Side-chain changes in a minibinder against the repressor NsrR

The target was the HTH-type transcriptional repressor NsrR from Eubacteriales, possibly just one domain of it: MLITKETDYALRILRALADGKRMTTAELARVEQVPLQFAYKILKKLQKNGIIRILRGPDGGSVLATELERVTLYRLMQAMEEDSSVSSCTKPGYECQWRKAHGDAVCRAHVHLTSIQKKLDDELDAKNLREILFGE

The starting design was a 79-residue minibinder: GLYEKVAKEADKKIEERASEFPNMSENDLIFAFVDINNDAAEKFGVDLDAEEYYKMADRRVLEFVKRILKEQEARRAAQ

Folding the sequences together gives this model.
């Protein structure tokens, strides 16, 4: 599935953090109806990718580390380690057995699927998360 | 069952790390207990995204965090 449950929950978490307030994992899970297990996993991935910062200690919680205007749905999907590929042959590093058997001949299906992949990727990258979540 | 084995393994790890918890904030406790549950689940090949697992794990995390926070409060009140 292109937009997974994990990406949907990530959008909800970023919606809750959008005003720049620090929020604990329990607060995020409660406000956005996200299971704690998903919230934990998503927050770690968002931090790894510079989107949030997780603060430790007595005043701990999560806060935005970048502006939502700088994050697209494409970037968020990459941060969630999700694959936007429309076909096996549009995946990075794909080695086509058909092309190997035919002297690296051009596969016309691959040409067309690559064109579709670019259109999808461009659409996923077209709007930032503030526009998506708030219409701004 | 399988989830009982996961819970037993997680409880063992919780006991091994018990000295850490009195000094942790709520958010730090959540992270620690989720990590313990997930490590135990992975040991037994449980799918972390399975609804039966994460509902059980969430309940256990909330229960443990509530207990530890109550113990922290009791210590402060006794000073």
């Amino acid at each position: 599935m292109l937009i997974t449950k994990e990406t949907d929950y990530a959008l909800r978490i970023l919606r809750a953090l959008a005003d720049g307030k620090r929020m604990t994992t329990a607060e995020l899970a409660r406000v956005e109806q996200v299971p704690l297990q998903f919230a934990y996993k998503i927050l770690k991935k968002l931090q790894k990718n510079g989107i949030i910062r997780i603060l430790r200690g007595p005043d701990g919680g999560s806060v935005l580390a970048t502006e939502l205007e700088r994050v697209t749905l494409y970037r968020l999907m990459q941060a969630m380690e999700e694959d936007s590929s429309v076909s096996s042959c549009t995946k990075p590093g794909y080695e086509c057995q058909w092309r190997k058997a035919h002297g690296d001949a051009v596969c016309r299906a691959h040409v067309h699927l690559t064109s579709i992949q670019k259109k999808l990727d461009d659409e996923l990258d077209a709007k930032n998360l503030r526009e998506i979540l708030f219409g701004e | 069952g399988l989830y009982e084995k996961v819970a037993k393994e997680a409880d063992k790890k919780i006991e091994e790390r018990a000295s850490e918890f009195p000094n942790m904030s709520e958010n730090d406790l959540i992270f620690a207990f989720v990590d313990i549950n997930n490590d135990a689940a992975e040991k037994f090949g449980v799918d972390l995204d399975a609804e039966e697992y994460y509902k059980m794990a969430d309940r256990r995390v909330l229960e443990f965090v509530k207990r530890i926070l109550k113990e922290q409060e009791a210590r402060r009140a006794a000073q």

The site on the target included a helical stretch bearing Leu36, Gln37, Phe38, Tyr40, Lys41, Leu43 and Lys44, with Pro35 just ahead of it. Alongside lay Thr24, Thr25 and Ala26, a strand carrying Ile54, and a loop containing Arg56, Gly57 and Pro58. The binder faced this surface with its second and third helices and nearby loops. All structures and binding outcomes here were predicted from models of the complex, and none was measured. Each candidate was made by changing the best design so far and was then compared with it.

1. F31L, in the binder's second helix, was predicted to be very damaging. Phe31 had rested against the target's Tyr40 and Ile54. Leucine kept Tyr40 and touched Arg56 but lost Ile54, which suggested that a smaller, branched side chain could not cover this patch as the flat ring did.

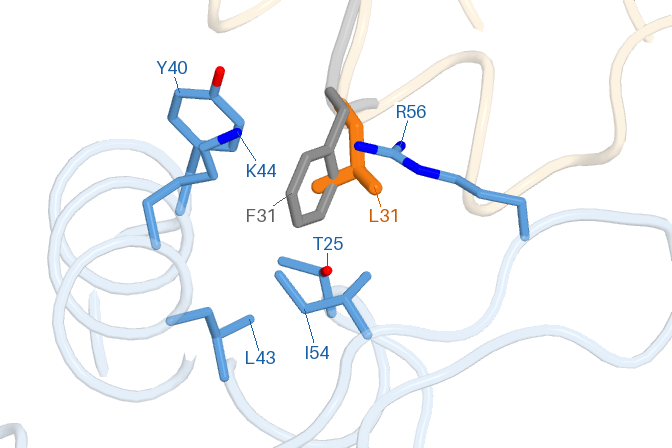
F31L near the target's Tyr40, Ile54 and Arg56, with the old side chain gray, the new one orange and target residues blue. Throughout, dashed lines are the polar contacts of just the one model drawn; a bond that most other predictions lack is treated as absent in the text.

2. With F31Q, the binder was predicted to bind far worse. The model could not place it reliably on the target, so the contacts of Gln31 were unknown. A flexible polar amide was probably a poor substitute for a ring lying against the target's Tyr40 and Ile54.

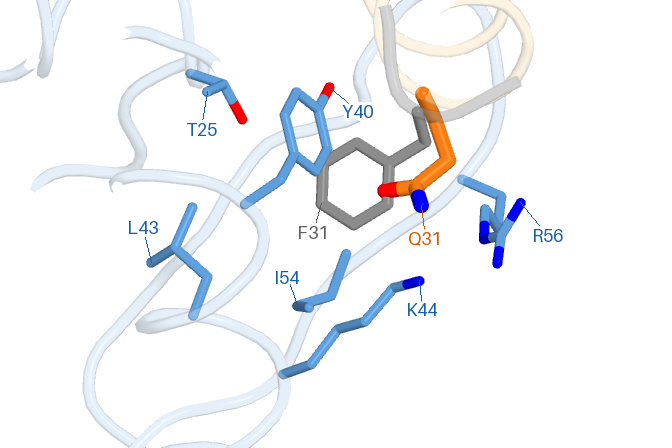
F31Q with the target's Tyr40, Leu43, Lys44 and Ile54.

3. E26L and Y54A together were predicted to impair binding severely. Glu26, in the second helix, had only grazed the target's Thr24 and Ala26, whereas Tyr54, in the third, had lain against Pro35, Gln37 and Phe38. Alanine would give up most of that surface, but no dependable complex emerged, and this candidate could not separate the two changes.

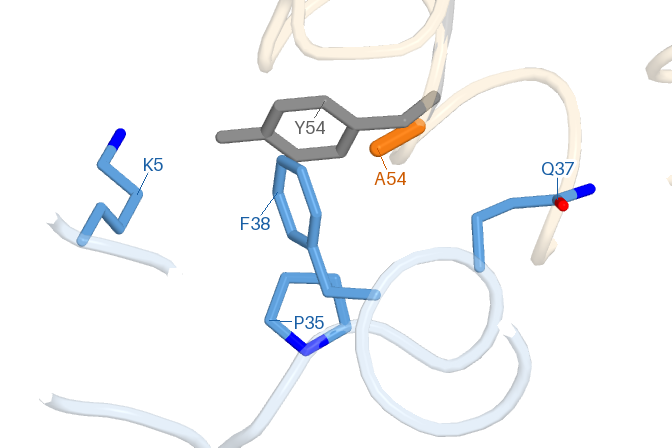
Y54A with the target's Pro35, Gln37 and Phe38.

4. Y53E, in the third helix, was expected to give a much weaker binder. Tyr53 had just brushed the target's Gln37, and glutamate made no lasting contact. So small a loss did not explain the result. The ring may have supported the binder's own fold, or the added charge may have been unfavorable.

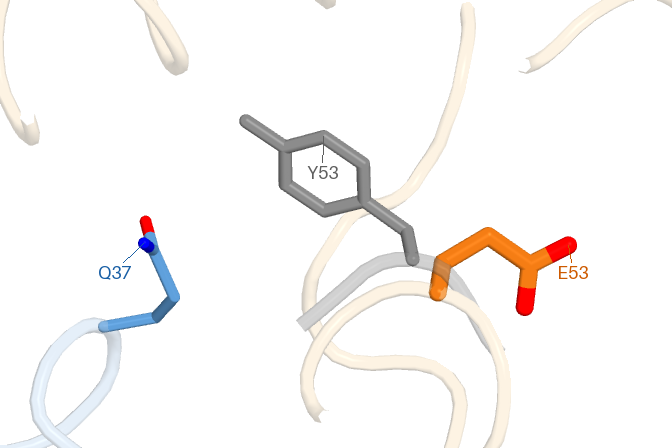
Y53E beside the target's Gln37.

5. The pair D28W and D58M was predicted to be highly damaging. In the second helix, Asp28 had formed a salt bridge with the target's Arg56 and a hydrogen bond to the Gly57 backbone. In the third, Asp58 had hydrogen-bonded to the backbone of Leu36 and Gln37. The new binding arrangement was uncertain, but neither hydrophobic replacement could supply a carboxylate, so either or both may have been responsible.

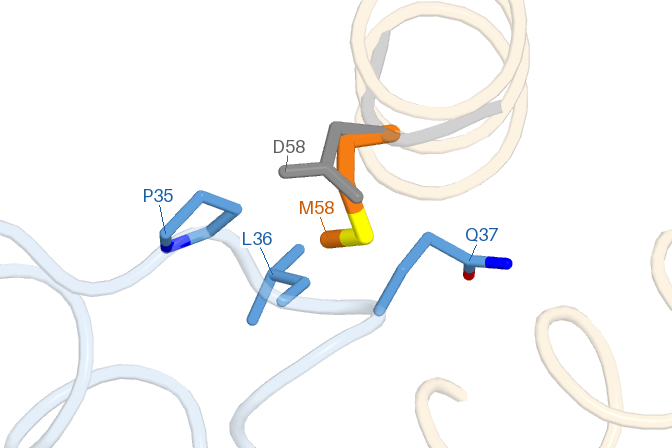
D58M, with the variant laid onto the earlier design's pose, beside the target's Pro35, Leu36 and Gln37.

6. The D58E candidate was predicted to bind worse. Glutamate preserved the charge, the packing against the target's Leu36 and the hydrogen bond to its backbone, but lost the Gln37 backbone bond and the contact with Pro35. A new contact between the binder's Ile30 and Leu36 did not compensate. Backbone NH groups at the start of a helix offer fixed positions for an acceptor, and aspartate's shorter reach apparently suited them better.

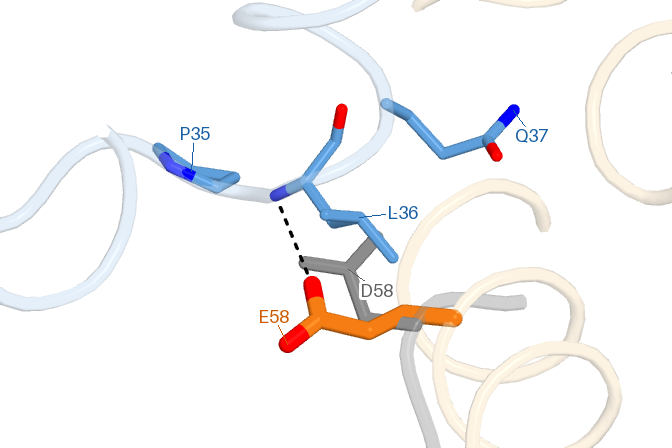
D58E with the target's Pro35, Leu36 and Gln37.

7. V61F, further along the third helix, was predicted to impair binding greatly. Val61 had made a compact hydrophobic contact with the target's Leu36. The phenylalanine version had no trustworthy placement, perhaps because the ring needed more room than was available.

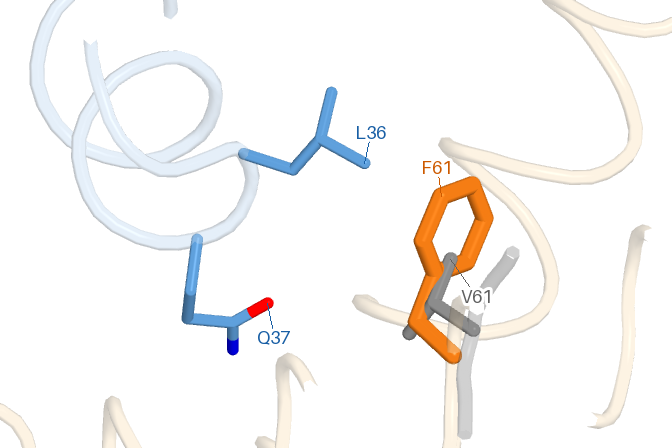
V61F next to the target's Leu36 and Gln37.

8. A much weaker binder was also expected from V61W. Tryptophan is larger still, and again the model settled on no convincing complex. Both aromatic replacements were consistent with a tight space beside the target's Leu36, where hydrophobic character alone was not enough.

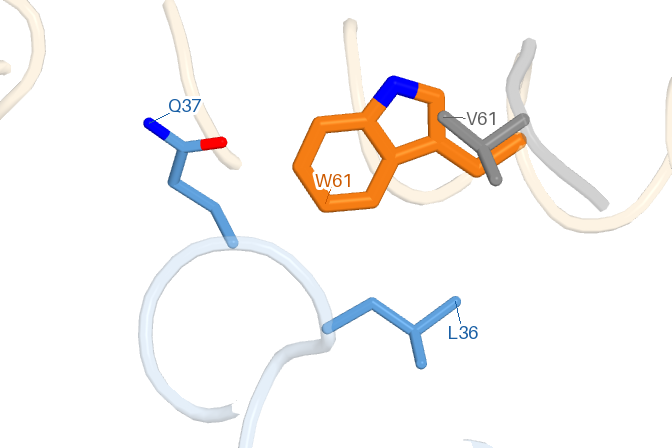
V61W next to the target's Leu36 and Gln37.

9. N38H, in the second helix, was predicted to be damaging. Like asparagine, histidine hydrogen-bonded to the target's Gln37. It also pressed against Tyr40 and Lys41, while the binder's Asp58 gained a further hydrogen bond to Gln37. These gains left the outcome unexplained, a reminder that added contacts need not mean a better fit.

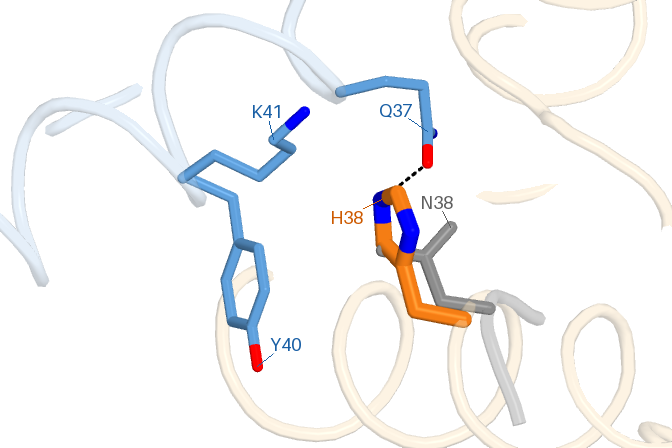
N38H among the target's Gln37, Tyr40 and Lys41.

10. The E26V candidate was predicted to bind much worse, and its position on the target was unresolved. Glu26's faint contacts with the target's Thr24 and Ala26 offered little explanation. Glutamate often stabilizes the first turn of a helix, and valine is a poorer helix former, so the cause may have lain within the binder.

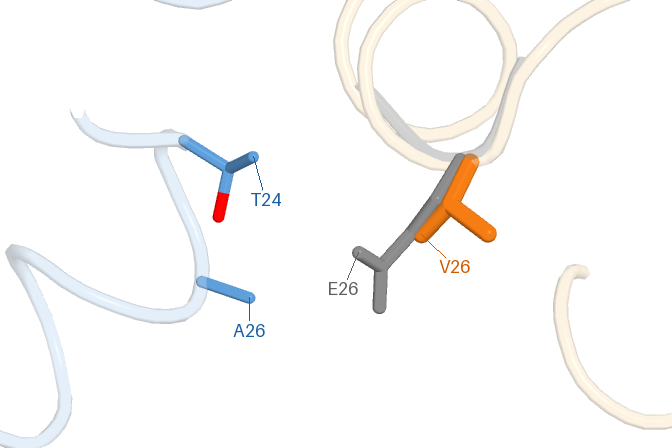
E26V near the target's Thr24 and Ala26.

11. Combining N38A with D58N was predicted to impair binding sharply. Alanine could not reproduce Asn38's hydrogen bond to the target's Gln37. Asparagine kept the size of Asp58 but lacked its charge, which might weaken bonds to the backbone of Leu36 and Gln37. No reliable complex was obtained, and the cost could not be divided between the changes.

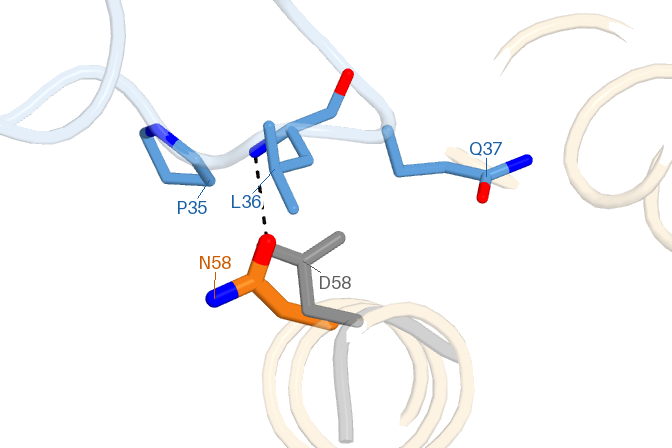
D58N with the target's Pro35, Leu36 and Gln37.

12. S25M with F31S was expected to make a far weaker binder. Ser25, in the loop before the second helix, had hydrogen-bonded to the backbone of the target's Gly57, and methionine has no hydroxyl for that role. Serine at 31 removed the ring that met Tyr40 and Ile54. The docking was uncertain, and although the outcome agreed with the earlier changes to Phe31, S25M could also have contributed.

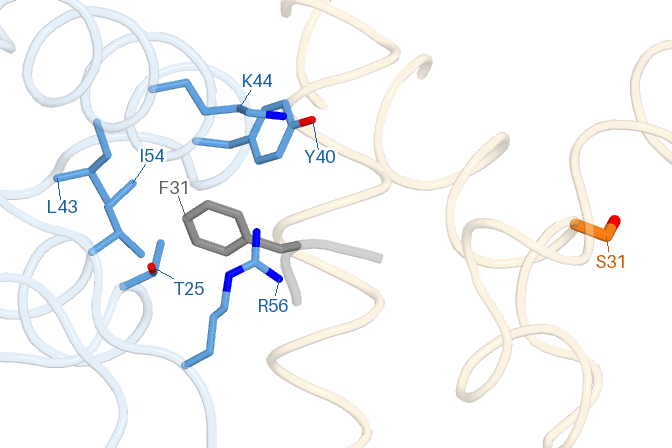
F31S, with the variant laid onto the earlier design's pose, near the target's Tyr40, Ile54 and Arg56.

13. A57Q, in the third helix, was predicted to bind worse. Alanine had sat against the target's Gln37. Glutamine hydrogen-bonded to that residue instead, and the binder's Asp35 gained a salt bridge to the target's Lys44. Neither gain accounted for the decline, though a long side chain may have been awkward to fit where a methyl group had sufficed.

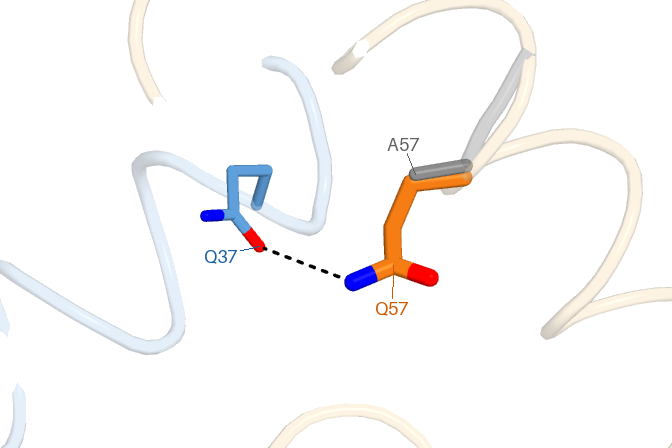
A57Q beside the target's Gln37.

14. S19K and A57S together were predicted to be advantageous. Position 19, in the first helix, had no persistent contact with the target as either serine or lysine, and Ser57 touched the target's Gln37 more lightly than alanine had. The contacts therefore did not explain the gain. Lysine may have favored the helix, or a small polar residue may have suited Gln37, but neither change was tested alone. Both were carried forward in what became the best design so far.

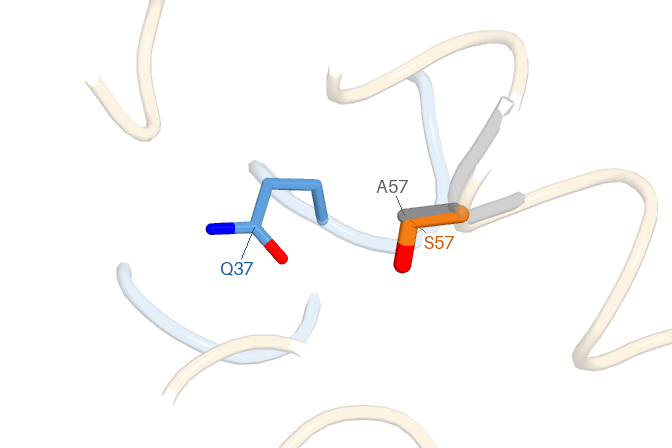
A57S beside the target's Gln37.

15. E26L, this time by itself, was predicted to be severely damaging. Leucine made no stable contact where glutamate had skimmed the target's Thr24 and Ala26. This change could thus have been enough to account for candidate 3, leaving the cost of Y54A unknown. Because leucine forms helices readily, the loss of glutamate's charge or polarity was a better common explanation for E26L and E26V than helix preference alone.

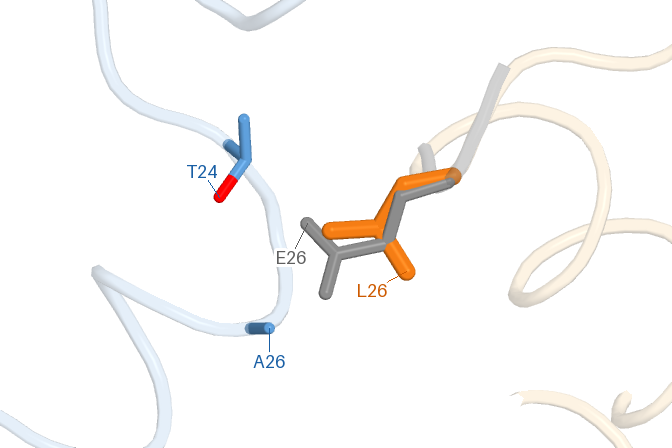
E26L near the target's Thr24 and Ala26.

16. V34M, in the second helix, was predicted to improve binding. In the best design so far, Val34 packed only against the target's Tyr40, whereas methionine reached Leu36 and Gln37 as well. The binder's Ile30 also gained contact with Leu36, Phe31 met Lys44, and Asp35 formed a salt bridge with Lys44. The longer, flexible side chain probably filled space that valine had left open. This candidate became the best design so far.

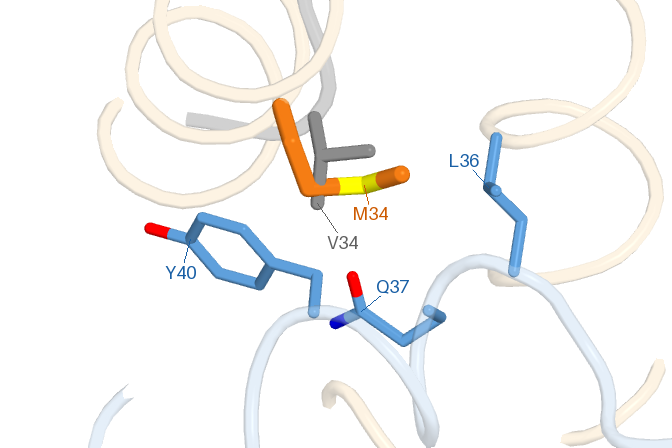
V34M among the target's Leu36, Gln37 and Tyr40.

17. D28L was expected to yield a weaker binder. Asp28 had lain against the target's Arg56, paired with its charge and hydrogen-bonded to the Gly57 backbone. Leucine, similar in shape but nonpolar, kept none of these interactions, suggesting that the carboxylate was what this loop required.

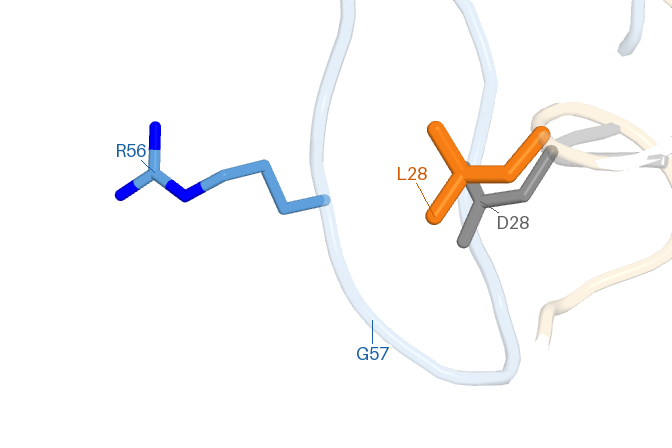
D28L with the target's Arg56 and Gly57.

18. F31Y with Y53F was predicted to be tolerated, leaving binding about the same. Tyr31 stayed against the target's Tyr40 and Ile54 and added a hydrogen bond to Thr25, but lost Leu43 and Lys44. Phe53 brushed Gln37 as tyrosine had. Elsewhere, the binder's Asp58 gained contact with Pro35, while Ser25 lost Pro58 and Ile30 lost Thr25 and Leu36. Keeping both rings may have preserved the fit, although opposing effects could have canceled. The pair was not carried forward.

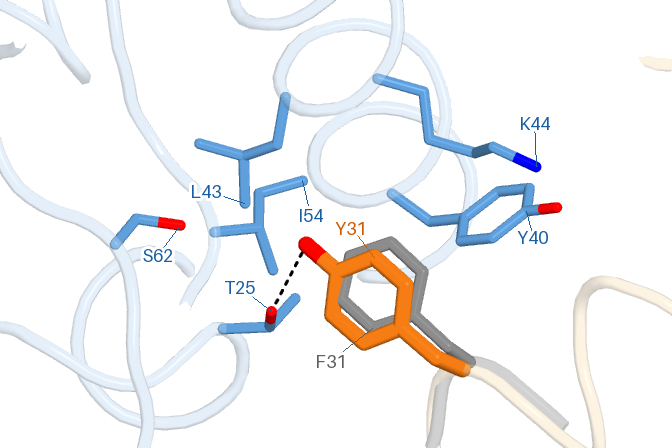
F31Y with the target's Thr25, Tyr40, Leu43, Lys44 and Ile54.

The best design overall was candidate 16, which carried S19K, V34M and A57S. Its modeled interface was confident, and it was predicted to bind far better than the starting design.

Its sequence was: GLYEKVAKEADKKIEERAKEFPNMSENDLIFAFMDINNDAAEKFGVDLDAEEYYKMSDRRVLEFVKRILKEQEARRAAQ

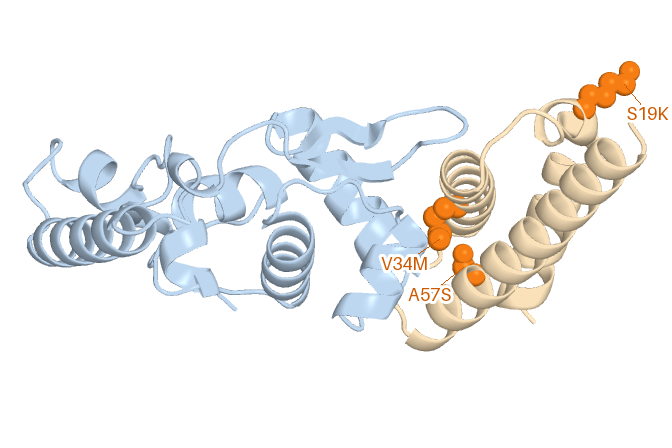
The whole final complex, with the target pale blue, the binder pale orange and the side chains that differ from the start as orange spheres.

For this target, the predictions favored a hydrophobic center on the binder's second helix: an aromatic ring at 31 against the target's Tyr40 and Ile54, and methionine at 34 spanning Leu36, Gln37 and Tyr40. The binder's Ile30, Val61 and Leu62 also gathered around Leu36, where position 61 did better with valine than with large rings. Its Tyr54 covered the target's Pro35, Gln37 and Phe38, but was never changed alone.

Around that center, the predictions favored short polar side chains on the binder: Asp58 for the backbone of Leu36 and Gln37, Asp28 for Arg56 and Gly57, and Asn38 and a small residue at 57 for Gln37. The final model also paired the binder's Asp35 and Asp49 with the target's Lys44 and Lys41, and its Ser25 and Asn27 with Gly57 and Thr25, though these contributions were not isolated. The changes to avoid, by prediction, were removing the ring at 31, lengthening Asp58, enlarging 38, putting a long side chain at 57 or an aromatic one at 61, and making 28 hydrophobic. Glu26 and an aromatic residue at 53 also appeared worth keeping, despite how little they touched the target.